The target was a DUF469 domain-containing protein from Gammaproteobacteria.

Target sequence: MAKEIGRSRRLRKKLYVGEFAIMGFEFTCKVDIDSDTQFEEFLEAFADVAEDKNLLISLDNDDEQFEGFVTSHDRYGSATEEDKAAIEAVLLAHSIVSDVEVSKLVDVFNEK

Starting antibody Fv, numbered sequentially along each chain: VH: QITLKESGPTLVKPTQTLTLTCTFSGFVSVTVVIMASWIRQPPGKALEWLASIYWNDVKFYNPSLKSRLTVTKDTSKNQVVLTMTNMDPVDTATYYCARLRRYYLAYWGQGTLVTVSS VL: DIQMTQSPSSLSTSVGDRVTITCRASQDISNYLAWYQQKPGKAPKLLIYDATSLRSGVASRFSGSGSGTDFTFTISSLQPEDVATYFCQQTKSYPRTFGQGTKLEIK

In silico complex, binder last:
């Protein structure tokens, strides 16, 4: 990463690197999608956390296997460890959700 | 289960502009985030990344093709659109859209073969 | 630009055999590498990300290892449904680049 030392603040902002990196995280879990009301309650609780923390969440599934990606709704904002904790908490609070794995915070664009 | 489908012309004449649309469907009803890449594969050759677009409209283009490429999205239609100008027979390939998760391509469309010939 | 070189370009082995495919980056990419499987007539499927992480729902016979410039993809016991072309992709920087692929066949 020899070029990072010589980069101006303006260039770092334009490239989304250094102090301008946008951080997000991933999670995976298994969800009982045939649980009707419980599934709807889970989605509502999940959406409420996202709104409260001002998060953007991509949630995709293949059958019961769910994959999520989380970052900040703010243009230059990042997901935080507090956001990770809140998302992990809502996933663990629902009995229809199992096999929860949450990643560390990672650079969204990974432009080095 | 998320699915992606490429649509657009399968035959293009040299010098024409190609426009391909990728339509996403099968989202769970939570916040919908559109971020995607376009990739092509010439017959019998390696995959080549063309462009990426993120939810906040940040875009990256293959520098060898940058002047010819434009990628846009329409979140209300769950679509990403690639425009490629001045097509040439060497651009004949299967064109794929793929949904980004972080920096890897988690879900791919079936691809569409675009043939460029007179 | 980061060049990705795979070897071998093709491989023919028997069901139950261990398969090893390598990918070399032209410069250090840390662990920013993904492996994809492309079956004939189908789109690529992501199997492994961050060099070693198996995607949820992917069979445990698939694995990845390595960091820096040298990476290995392994199938511990080849199954008939594993006939495909396998690609690596570096995800360290743009432009994203792919290896040329390894066509895997069964004898």
């Amino acid at each position: 990463m020899a070029k990072e030392i010589g980069r101006s603040r303006r260039l770092r902002k334009k490239l989304y690197v250094g102090e301008f990196a946008i951080m997000g995280f991933e999670f995976t879990c298994k969800v009982d999608i045939d649980s009707d009301t419980q599934f709807e309650e889970f989605l509502e609780a999940f959406a409420d956390v996202a709104e409260d923390k001002n998060l953007l969440i991509s949630l995709d599934n293949d059958d019961e296997q769910f994959e999520g990606f989380v970052t900040s709704h703010d243009r230059y904002g990042s997901a935080t460890e507090e956001d990770k904790a809140a998302i992990e908490a809502v996933l663990l609070a629902h009995s229809i959700v199992s096999d929860v794995e949450v990643s560390k915070l990672v650079d969204v664009f990974n432009e080095k | 289960q998320i699915t992606l489908k490429e649509s657009g012309p399968t035959l293009v004449k040299p010098t024409q502009t190609l426009t391909l649309t990728c339509t996403f469907s099968g989202f769970v009803s939570v916040t919908v985030v559109i971020m995607a890449s376009w990739i092509r594969q010439p017959p019998g050759k390696a995959l080549e990344w063309l462009a990426s677009i993120y939810w906040n409209d940040v875009k990256f283009y293959n520098p060898s093709l940058k002047s010819r490429l434009t990628v846009t999205k329409d979140t209300s239609k769950n679509q990403v659109v690639l425009t490629m100008t001045n097509m040439d027979p060497v651009d004949t390939a299967t064109y794929y859209c793929a949904r980004l998760r972080r920096y890897y391509l988690a879900y791919w469309g079936q691809g569409t073969l675009v043939t460029v010939s007179s | 630009d980061i060049q990705m070189t795979q070897s071998p370009s093709s491989l023919s082995t028997s069901v139950g055999d261990r398969v090893t495919i390598t990918c070399r980056a032209s410069q250090d990419i840390s662990n920013y590498l993904a492996w994809y499987q492309q079956k004939p007539g189908k789109a690529p499927k992501l199997l492994i990300y961050d060099a070693t992480s198996l995607r949820s729902g992917v069979a445990s016979r698939f694995s990845g290892s390595g960091s820096g410039t040298d990476f290995t993809f392994t199938i511990s016991s080849l199954q008939p449904e594993d006939v495909a072309t396998y690609f690596c992709q570096q995800t360290k920087s743009y432009p994203r680049t792919f290896g040329q692929g390894t066509k895997l066949e069964i004898k």

All structures and binding outcomes here were predicted by a model, and none was measured experimentally.

Round 1 tested heavy Y54S in CDR-H2, where Tyr54 lay against target Val108 and Phe109. The outcome was a large predicted loss of binding. The variant could not be placed reliably on the target, probably because serine was too small to cover that hydrophobic pair.

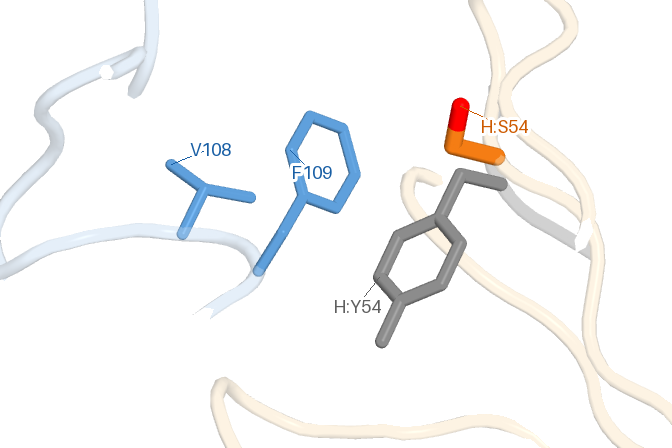
Heavy Y54S beside target Val108 and Phe109, with the old side chain gray, the new one orange and target residues blue. Dashes in these pictures mark polar contacts in a single prediction; the text counts only contacts that most of the models share.

Round 2 tried light R55Y in CDR-L2, where Arg55 formed a salt bridge with target Glu67. This variant was predicted to bind far worse. No dependable complex emerged, suggesting that a neutral ring could not replace the charge pair.

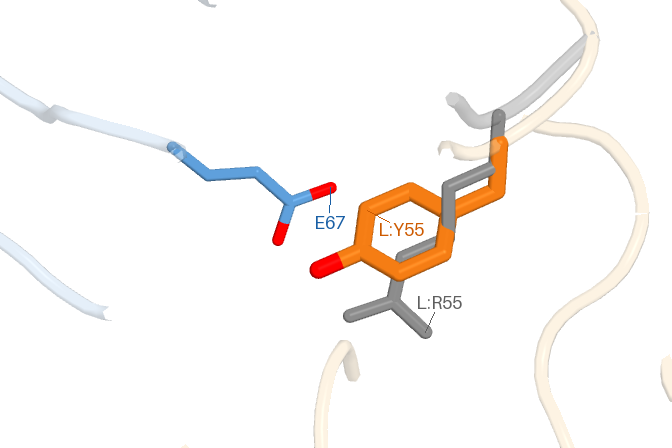
Light R55Y, overlaid on the earlier pose, near target Glu67.

Round 3 made heavy R101Y in CDR-H3. Arg101 touched target Glu26 and made a salt bridge with Glu67. Following the mutation, the target was expected to be bound far more weakly than by the working design. The binding geometry became uncertain, plausibly because this acidic patch needed a positive partner.

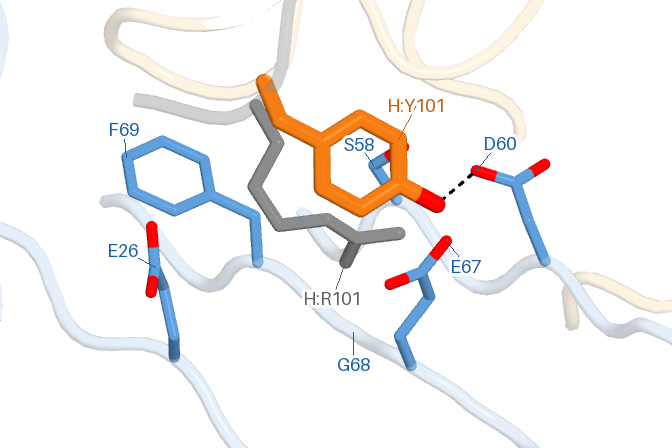
Heavy R101Y among target Glu26, Asp60, Glu67 and Phe69.

Round 4 introduced heavy N56W in CDR-H2, where the Asn56 backbone hydrogen-bonded to target Arg75. The mutation greatly weakened modelled binding and left no trustworthy pose. A backbone bond need not depend on the side chain, so tryptophan may instead have crowded the site or distorted the loop.

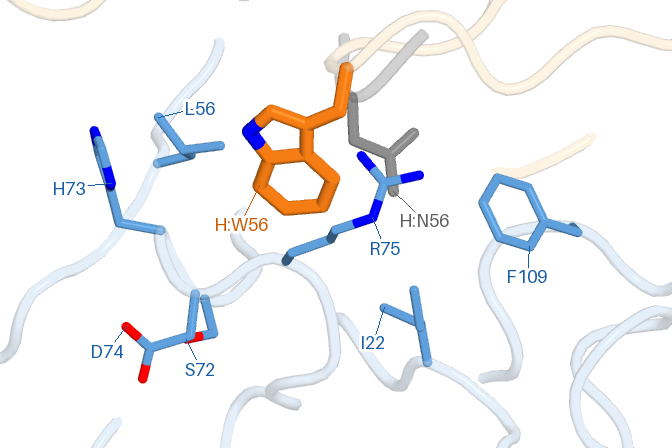
Heavy N56W, overlaid on the earlier pose, near target Ile22, Leu56 and Arg75.

Round 5 returned with heavy Y54T to the tyrosine resting on target Val108 and Phe109. The predicted effect on binding was strongly detrimental. As with serine, the model found no convincing arrangement, implying that a hydroxyl without the ring was insufficient.

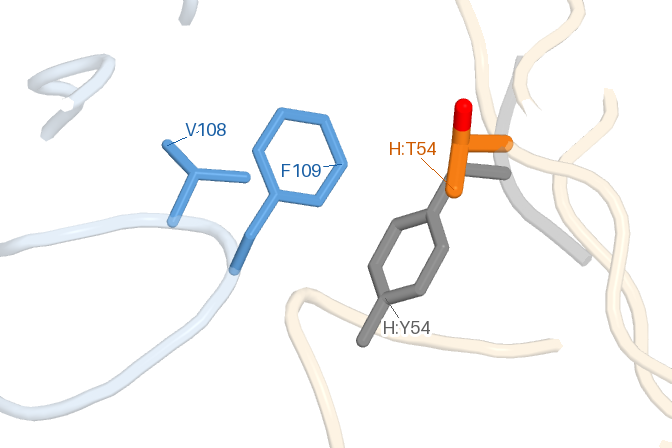
Heavy Y54T beside target Val108 and Phe109.

Round 6 tested heavy Y54F, again facing target Val108 and Phe109. For this variant, predicted association was favored over the starting sequence, and it became the working design. Phe54 kept both contacts, while light Lys92 gained a backbone-to-backbone hydrogen bond with target Lys112. The ring appeared to be the useful part, and shedding the hydroxyl may have suited the nonpolar surroundings.

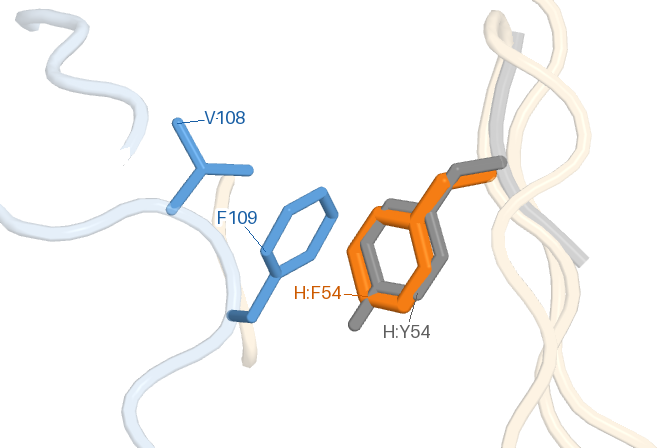
Heavy Y54F beside target Val108 and Phe109.

Round 7 made heavy F54L, replacing the ring that now met target Val108 and Phe109. The result was a large loss of computed binding, so Phe54 stayed. The leucine variant had no reliable pose, suggesting that hydrophobicity alone could not substitute for a broad aromatic face.

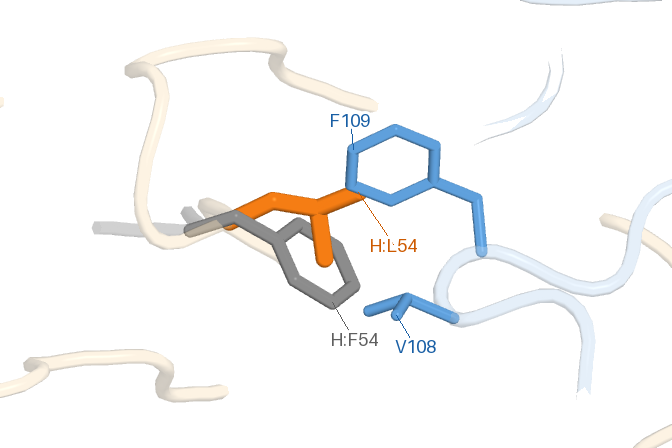
Heavy F54L, overlaid on the earlier pose, beside target Val108 and Phe109.

Round 8 tried heavy Y103S in CDR-H3, where Tyr103 leaned on target Asn110. The variant was predicted to bind about as well as the working design and was not kept. Ser103 hydrogen-bonded to target Glu111, which also gained contacts with heavy Arg102 and light Tyr32 and Lys92. Several contacts with target Asn110 disappeared, so gains and losses probably cancelled.

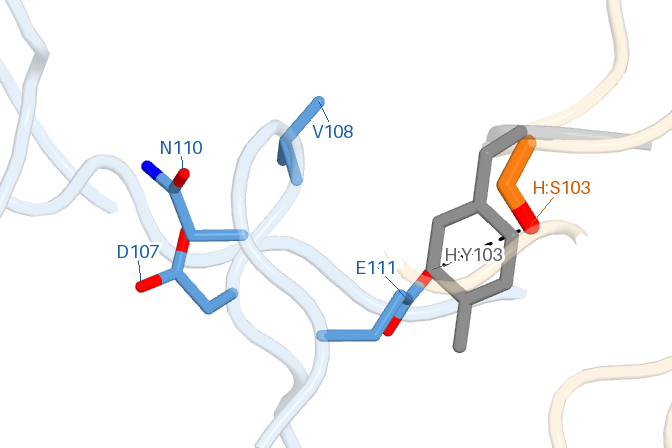
Heavy Y103S near target Asn110 and Glu111.

Round 9 introduced heavy R102K in CDR-H3. Arg102 lay against target Glu26, Phe69 and Val106 and formed a salt bridge with that glutamate. After the mutation, the target was expected to be bound less well. Lysine kept the salt bridge but lost target Phe69, and light-chain hydrogen bonds to target Phe109 and Lys112 vanished. Preserving the charge was apparently not enough.

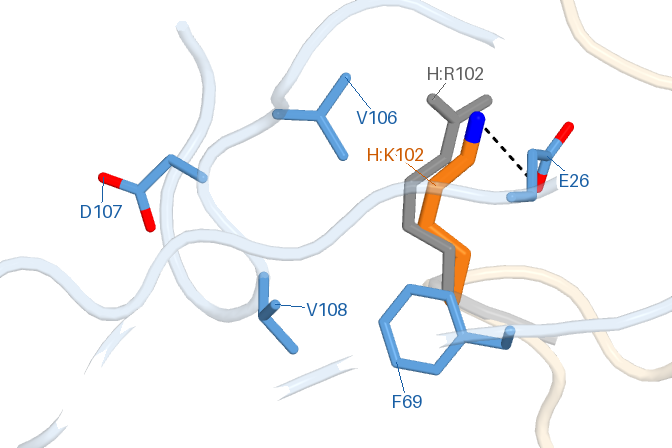
Heavy R102K among target Glu26, Phe69 and Val106.

Round 10 tested heavy V32N in CDR-H1. Val32 touched target Leu56 and shared a backbone-to-backbone hydrogen bond with Ile57. The mutation strengthened predicted binding and joined Y54F in the working design. Asn32 kept both interactions and added a side-chain hydrogen bond to the target Ile57 backbone. That bond likely outweighed the packing that heavy Val33 lost against the same target residues.

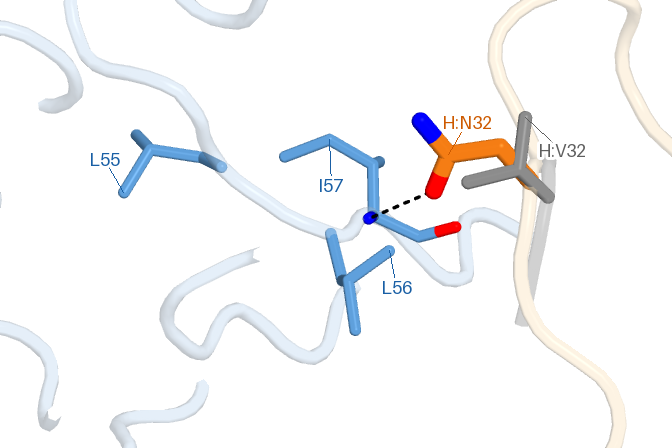
Heavy V32N beside target Leu55, Leu56 and Ile57.

Round 11 made light K92Y in CDR-L3, where Lys92 met target Lys112 through packing and a hydrogen bond between backbones. The computed effect on binding was neutral, and lysine stayed. Tyr92 preserved both interactions, which suggested that neither depended much on the side chain's identity.

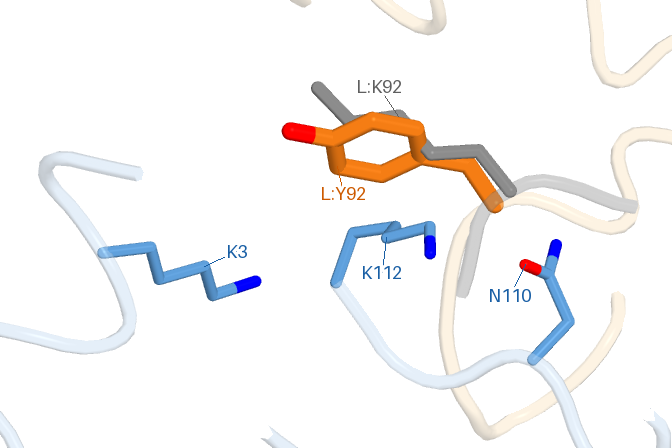
Light K92Y near target Lys3, Asn110 and Lys112.

Round 12 tried light Y94R in CDR-L3. Tyr94 rested on target Glu111 and hydrogen-bonded to it through its own backbone. For this variant, predicted association was strongly disfavored relative to the working design, and no credible pose remained. Although arginine might seem a natural partner for glutamate, the ring's shape or its support of the loop may have mattered more.

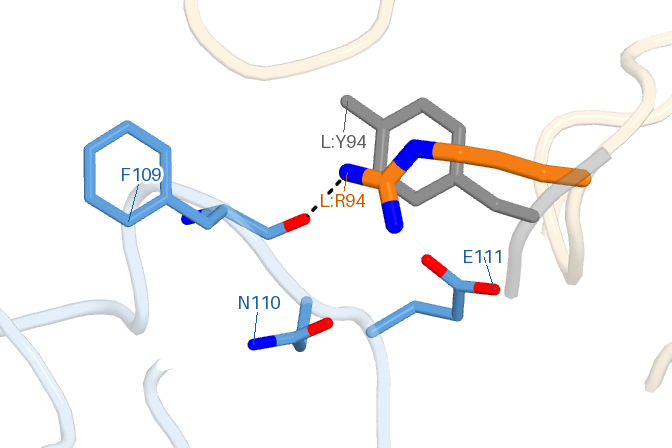
Light Y94R near target Phe109, Asn110 and Glu111.

Round 13 introduced light R55S at the arginine paired with target Glu67. The outcome was a large drop in predicted binding. Ser55 made no consistent target contact, and heavy Arg101 switched its salt bridge from target Glu26 to Asp60. Together with R55Y, this pointed to a need for positive charge at light position 55.

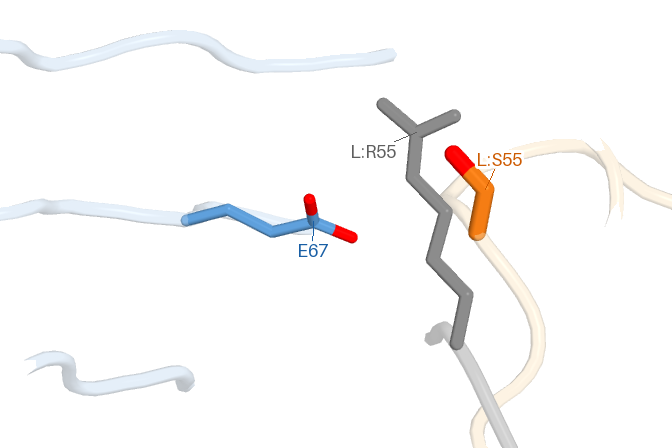
Light R55S near target Glu67.

Round 14 tested heavy R102I, replacing the arginine that paired with target Glu26 and touched Phe69 and Val106. This variant was predicted to bind better and became the working design. Ile102 gave up the salt bridge but retained the packing, reached target Val108 and hydrogen-bonded to Glu26 through its own backbone. Heavy Arg101 traded its salt bridge with target Glu26 for one with Asp60 and bonded to Ser58. Read alongside R102K, this suggested that nonpolar packing, including against target Phe69, mattered more here than charge.

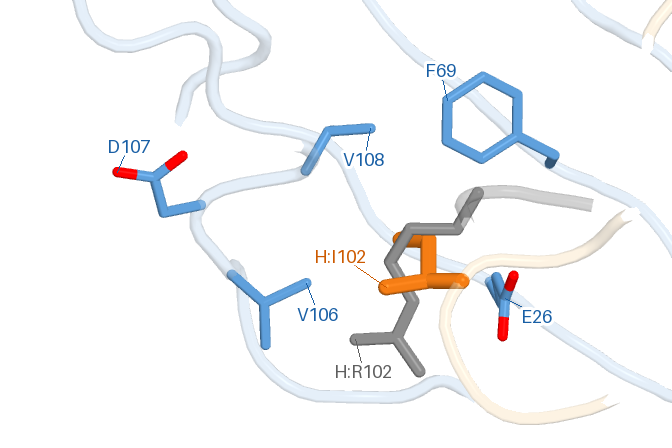
Heavy R102I among target Glu26, Phe69, Val106 and Val108.

Round 15 applied light K92Y to this working design, in which Lys92 hydrogen-bonded to the backbone of target Lys112. Following the mutation, the target was expected to be bound about as well as before, so lysine was retained. Tyr92 lay against target Glu111 instead, apparently an even exchange.

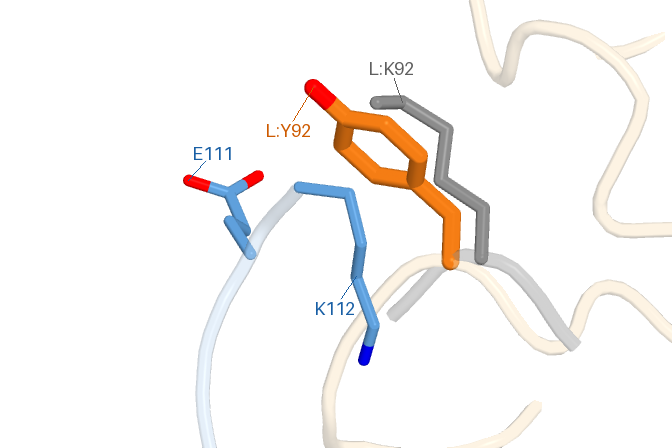
Light K92Y near target Glu111 and Lys112.

The best design overall carried heavy V32N, Y54F and R102I and was predicted to bind far better than the start.

Final sequence: VH: QITLKESGPTLVKPTQTLTLTCTFSGFVSVTNVIMASWIRQPPGKALEWLASIFWNDVKFYNPSLKSRLTVTKDTSKNQVVLTMTNMDPVDTATYYCARLRIYYLAYWGQGTLVTVSS VL: DIQMTQSPSSLSTSVGDRVTITCRASQDISNYLAWYQQKPGKAPKLLIYDATSLRSGVASRFSGSGSGTDFTFTISSLQPEDVATYFCQQTKSYPRTFGQGTKLEIK

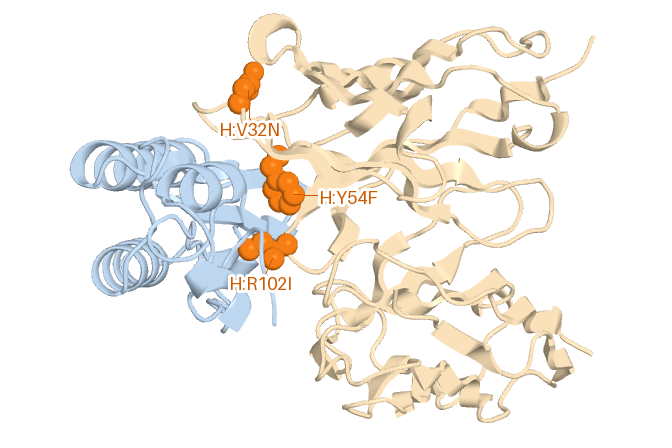
The whole final complex, with the target pale blue, the binder pale orange and side chains differing from the start as orange spheres.

The predictions favored a binder that covered the target's hydrophobic surface around Phe69, Val106, Val108 and Phe109. Heavy position 54 called for an aromatic ring, preferably phenylalanine, and heavy 102 did best with nonpolar isoleucine. Heavy Trp55, Val58 and Phe60 added packing, though none was varied. At heavy 32, asparagine was preferred, probably for its bond to the target backbone.

The target's acidic residues favored arginine at heavy 101, which ended up sharing target Asp60 with heavy Arg99. Light Arg55 and Tyr94 also appeared worth keeping, although neither was among the final model's main contacts. Heavy 103 and light 92 tolerated the mutations tried, without benefit. The predictions argued against small or aliphatic residues at heavy 54, tryptophan at heavy 56, lysine at heavy 102, arginine at light 94, and removing the positive charge at heavy 101 or light 55.